Side-chain swaps in a nanobody against an archaeal rRNA enzyme

The target is an archaeal 16S rRNA aminocarboxypropyltransferase: MELHVRYEGDDDPTKCTARKLARFDLTELHRTDRAAPRGVILNPHADQALSPADAPRAEDRGLVALDCSWESAERAMFTLGGIHRALPFLVAGNPVNFGRPMELTTVEALAAALCIFGQDAYAEEILSKFTWGHTFLELNEEPLRRYAECEDSAEVVAVQGEYLDRE

The starting nanobody, numbered sequentially along its chain, is: QVQLQESGGGLVQPGGSLRLSCAASGSDFELLNMGWYRQDPGKGRELVALIADNGFIHYAGSVKGRFTISRDNAKNTVYLEMSSLKPEDTAVYYCNAMLAEDPLNALIFWGQGTQVTVSS

All structures and changes in binding described here are predictions, not measurements.

What happens when the nanobody takes on Leu50His and Asn105Ser? Predicted affinity decreases. In the parent sequence, the best design so far, Leu50 of the binding loop CDR2 rests against the target's Phe98 and Leu139, while Asn105 of CDR3 only grazes the target. A polar histidine may suit those greasy neighbors poorly, but the variant has no reliable modelled pose to check.

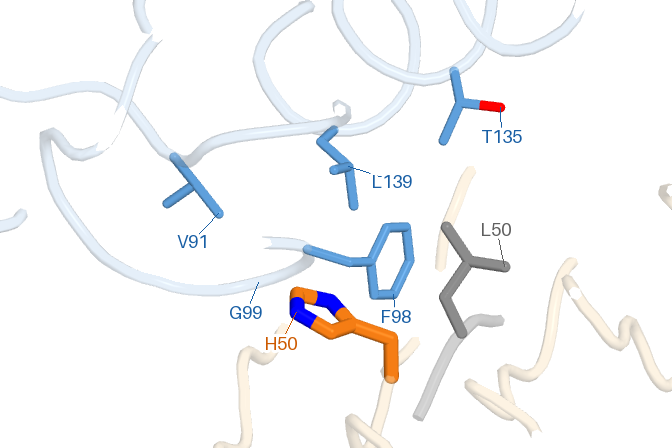
Leu50His near target Phe98 and Leu139, with the old side chain in gray, the new one in orange and target residues in blue. These views use one predicted model apiece and draw its polar contacts as dashes; the text follows the consensus of the predictions, so the two can differ.

How do Asn105Trp and Ala106Tyr fare in CDR3? The pair is computed to be strongly unfavorable. The binder's small Ala106 sits against target Pro95, and Asn105 brushes the target's Pro95 and Trp132. Two large rings may crowd this spot, although their placement is uncertain.

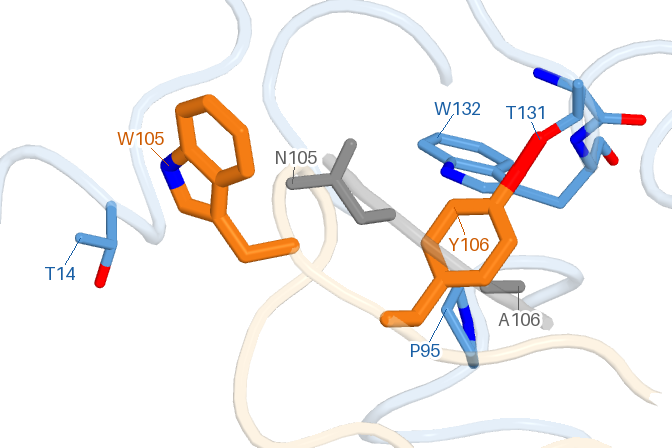
Asn105Trp and Ala106Tyr beside target Pro95, Thr131 and Trp132.

What about Asn33Gly in CDR1 with Ile108Arg in CDR3? This round lowers predicted affinity. Asn33 normally touches target Phe98, and Ile108 leans on target Thr131. Glycine removes a side chain, and arginine puts a charge in place of a hydrophobic one. Either could be costly, and the new contacts cannot be read with confidence.

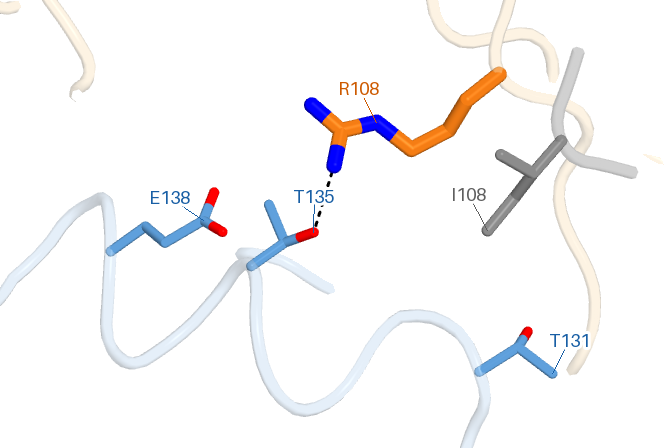
Ile108Arg with target Thr131, Thr135 and Glu138.

Where do Leu50Tyr and Leu104His lead? They are computed to be unfavorable. The binder's Leu104 lies along the target stretch from Thr14 to Thr17 and also reaches its Lys20 and Phe130. With Leu50 changed too, two well-packed leucines become more polar rings, which may fit less well. No dependable pose emerges.

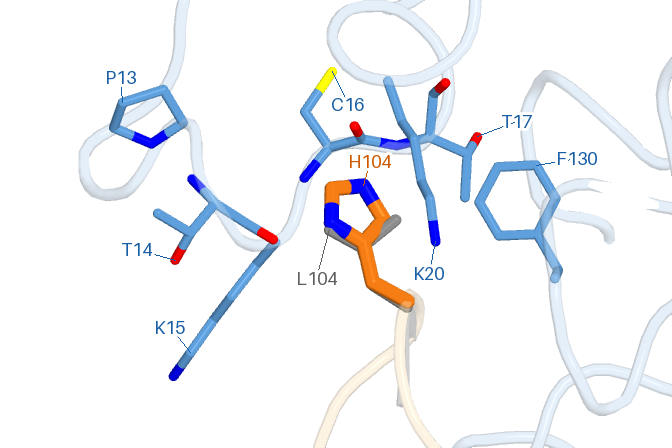
Leu104His alongside target Pro13 to Thr17, Lys20 and Phe130.

What is the effect of Leu104Phe with Asn105Phe? Predicted affinity decreases sharply. Phenylalanine keeps binder position 104 hydrophobic, so greasiness alone seems insufficient for this part of CDR3. Adjacent rings may be too bulky beside target Cys16 and Trp132, though the modelled complex is too uncertain to show a clash.

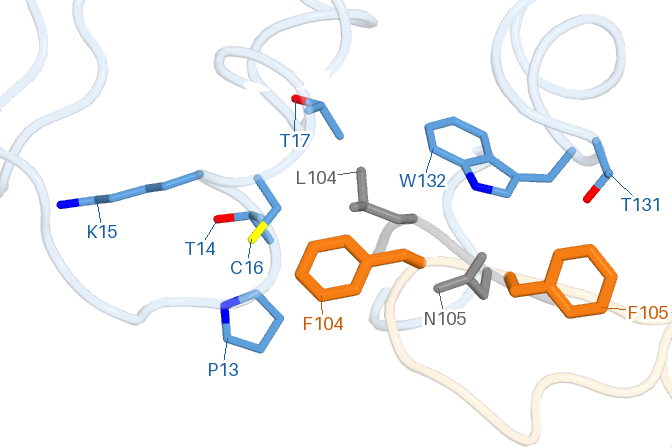
Leu104Phe and Asn105Phe near target Pro13 to Thr17 and Trp132.

How does the same loop respond to Asn105Ser and Ala106Ser? The result is a decrease in predicted affinity. Both serines are small, but the second adds a hydroxyl where the binder's alanine met the nonpolar ring of target Pro95. That mismatch is one possible cause, with no trustworthy structure to confirm it.

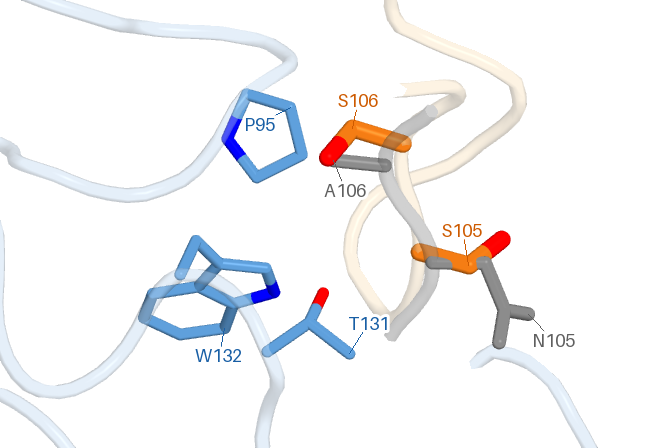
Asn105Ser and Ala106Ser with target Pro95, Thr131 and Trp132.

What comes of Asn33Phe and Pro103Gln? The swaps are computed to be unfavorable. In the parent sequence, Pro103 contacts target Val96, and its backbone hydrogen-bonds to target Trp132. Glutamine brings a long polar side chain to that spot, while phenylalanine adds bulk beside target Phe98. The variant cannot be placed reliably, so the cause stays open.

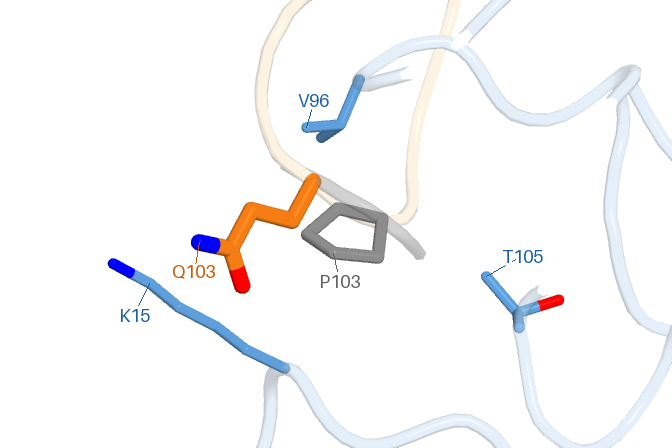
Pro103Gln near target Lys15, Val96 and Thr105.

What do His58Ile and Ile108Tyr do? They bring a large decrease in predicted affinity. His58 in CDR2 lies against target Leu139, and Ile108 against target Thr131. A branched side chain may substitute badly for the flat histidine, or tyrosine's hydroxyl may be hard to accommodate. Without a credible pose, both remain guesses.

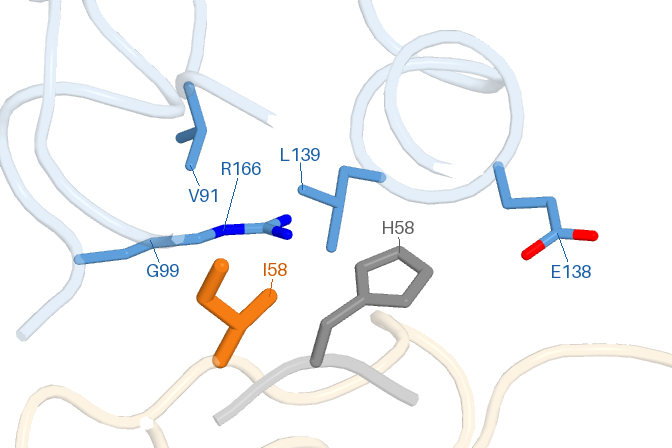
His58Ile among target Val91, Glu138, Leu139 and Arg166.

How about Asn54Met with Pro103Leu? Predicted affinity is essentially unchanged, so the parent sequence stays. The binder's Leu103 keeps the contact with target Val96 and the backbone hydrogen bond to Trp132, and also reaches target Asn94. Meanwhile, binder Leu104 loses target Lys20, and Met54 finds no lasting partner where asparagine had skimmed target Phe98 to Arg100. Small gains and losses may cancel.

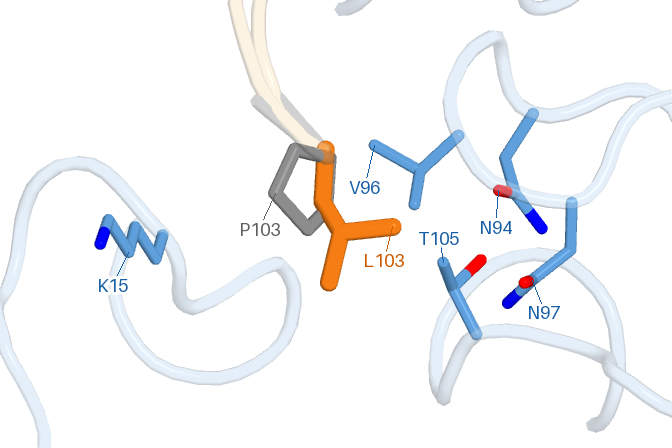
Pro103Leu beside target Asn94, Val96 and Asn97.

What follows from Asn33Asp and His58Phe? This combination is computed to be highly unfavorable. Aspartate puts a negative charge where the binder meets target Phe98, and burying a charge against a hydrophobic ring is usually expensive. However, the residue facing target Leu139 changes too, and the pose is unresolved, so this round cannot separate the two.

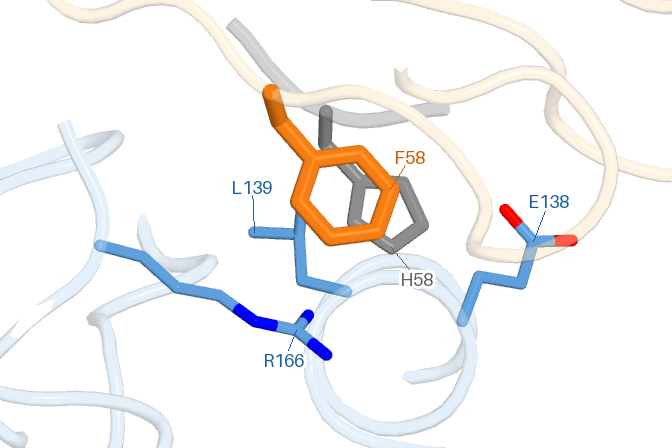
His58Phe with target Glu138, Leu139 and Arg166.

How does CDR2 take Ala52Leu and Phe56Tyr? Predicted affinity decreases steeply. Ala52 sits against target Phe98, and Phe56 covers target Val91 and Gly99. Both swaps enlarge residues already in contact, which suggests crowding, but the prediction offers no firm arrangement to inspect.

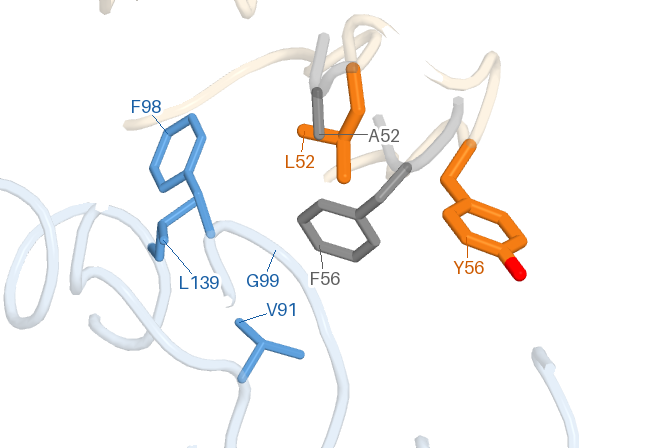
Ala52Leu and Phe56Tyr near target Val91, Phe98, Gly99 and Leu139.

What happens with Pro103Ala and Ile108Phe? Predicted affinity increases, and both swaps enter the parent sequence. Where isoleucine touched only target Thr131, the binder's Phe108 spreads across Thr131, Trp132 and His134. Ala103 gives up proline's backbone hydrogen bond and merely brushes target Pro95 and Val96.

Elsewhere, new hydrogen bonds join binder Asn54 to the backbone of target Phe98, and the backbone of binder Ala106 to target Thr131. The binder's Met98 and Ala106 let go of target Pro95, and its Leu104 leaves target Lys20. The broader aromatic contact and new bonds plausibly outweigh these losses, though neither swap is tested alone.

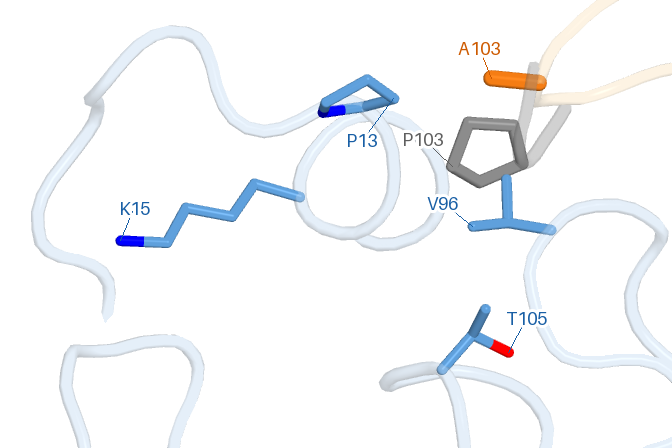
Pro103Ala near target Pro13, Lys15 and Val96.

What do Leu107Glu and Phe108Gln make of this parent sequence? They are computed to be unfavorable. Binder position 107 has no stable target contact before or after. Gln108 hydrogen-bonds to the backbone of target Thr131 but loses the ring's packing against Trp132 and His134. Nearby contacts reshuffle, with binder Met98 trading target Phe98 for Trp132. The new hydrogen bond may be poor compensation for the aromatic surface.

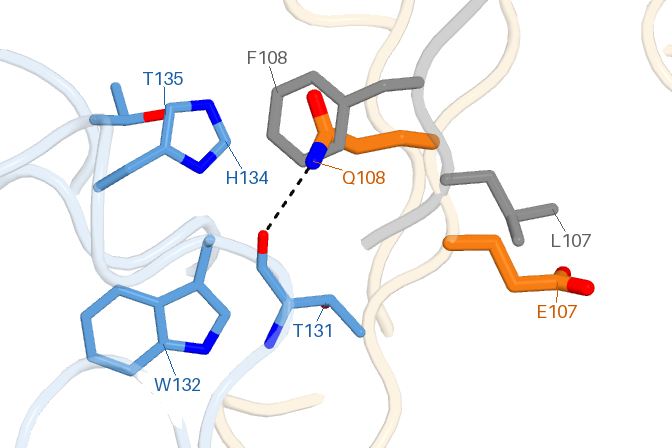
Leu107Glu and Phe108Gln with target Thr131, Trp132 and His134.

How do Ala52Leu and Asn54Glu play out? Predicted affinity decreases. Leu52 touches target Gly99 as well as Phe98, and Glu54 forms a salt bridge with target Arg100 in place of the hydrogen bond to the Phe98 backbone. The nanobody also shifts: its His58 gains target Phe89 and Val91, its Phe56 loses Val91, and its framework residues Tyr37 and Leu47 lose target Glu138. Attractive local contacts seem to come at the expense of the wider fit.

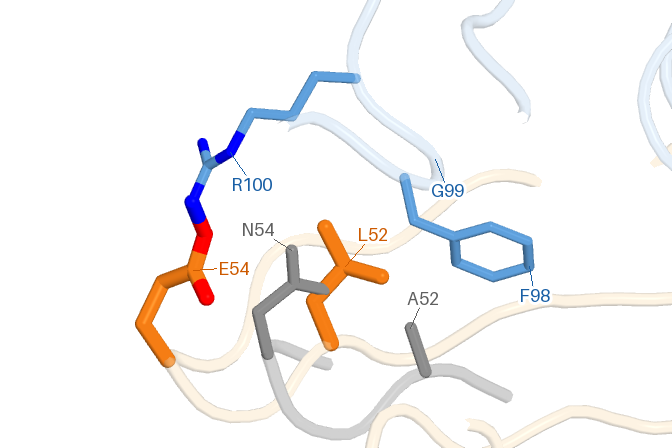
Ala52Leu and Asn54Glu beside target Phe98, Gly99 and Arg100.

What about Asn33Ala together with Asp53Ser? The pair is computed to be favorable and is carried forward. Ala33 rests on target Phe98 just as asparagine did, and binder position 53 makes no persistent contact in either form, so the contacts do not explain the gain. A small nonpolar side chain may simply be easier to bury against the ring.

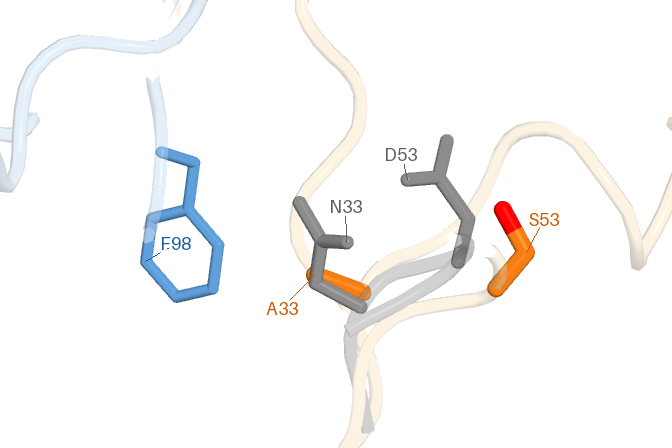
Asn33Ala and Asp53Ser with target Phe98.

Where do Phe29Gly and His58Phe take the design? Predicted affinity increases greatly, making this the parent sequence. Phe58 keeps histidine's contact with target Leu139, using a more hydrophobic ring. Binder position 29 has no steady contact either way, but nearby Leu32 now meets target Pro95 and Phe98, perhaps because glycine lets CDR1 settle differently. Binder Leu50 loses target Leu139, and binder Lys64 no longer sits near the like charge of target Arg166.

His58Phe also appeared in the highly unfavorable round with Asn33Asp. That casts suspicion on the aspartate, although the surrounding sequence has changed since then.

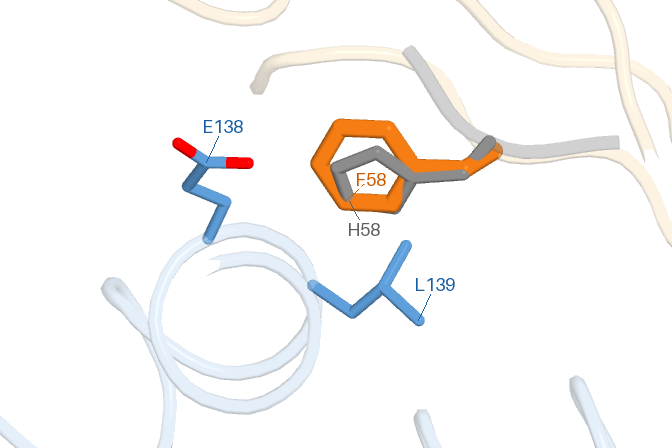
His58Phe next to target Glu138 and Leu139.

What results from Asn54Arg and Leu104Ser? These swaps are computed to be unfavorable. Arg54 hydrogen-bonds to the target backbone at Val96 instead of Phe98 and brings a positive charge close to target Arg100. Ser104 retains a backbone hydrogen bond to target Trp132 but loses leucine's contact with target Cys16. The binder's Leu32 and Phe56 also come away from target Phe98, so both repulsion and lost packing may contribute.

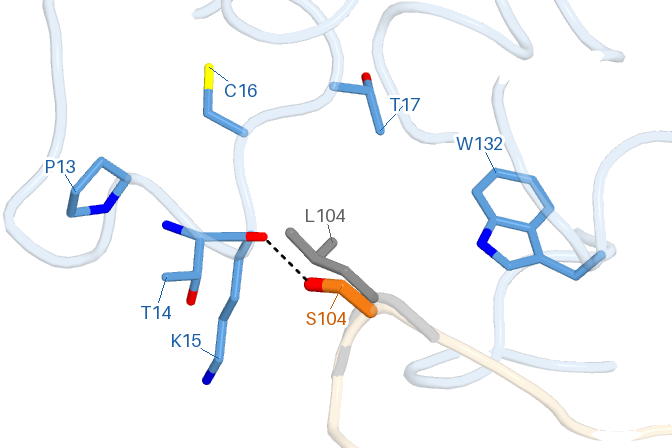
Leu104Ser near target Pro13 to Thr17 and Trp132.

The best design overall carries Phe29Gly, Asn33Ala, Asp53Ser, His58Phe, Pro103Ala and Ile108Phe. Its interface is modelled with confidence, and its predicted affinity is far above that of the starting nanobody. Its sequence is: QVQLQESGGGLVQPGGSLRLSCAASGSDGELLAMGWYRQDPGKGRELVALIASNGFIFYAGSVKGRFTISRDNAKNTVYLEMSSLKPEDTAVYYCNAMLAEDALNALFFWGQGTQVTVSS

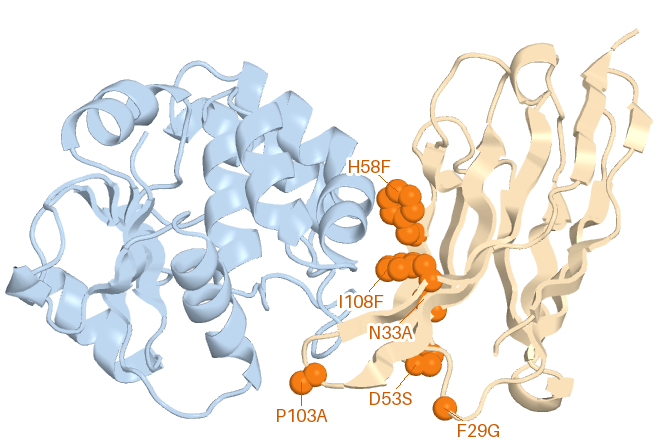
The final complex, with the target in pale blue, the binder in pale orange and the side chains that differ from the start as orange spheres.

Above all, the predictions favor a nonpolar cradle for target Phe98, built from the binder's Leu32, Ala33, Leu50, Ala52, Phe56 and Met98, with a neutral Asn54 bonding to the target backbone. Binder Phe56 and Phe58 cover target Leu139, while framework Tyr37 and Leu47 hold target Glu138. In CDR3, they favor leucine at 104 against target Cys16 and phenylalanine at 108 against target Trp132 and His134, supported by backbone hydrogen bonds from Leu104 and a small Ala106.

Because the swaps come in pairs, the warnings are inferences. The predictions lean against bulk at binder positions 33 and 52, charge at 33 or 54, paired aromatic rings within 104 to 106, and more polar replacements at 50, 104 or 108. They favor close-fitting hydrophobic contacts over a new salt bridge or hydrogen bond that costs existing packing.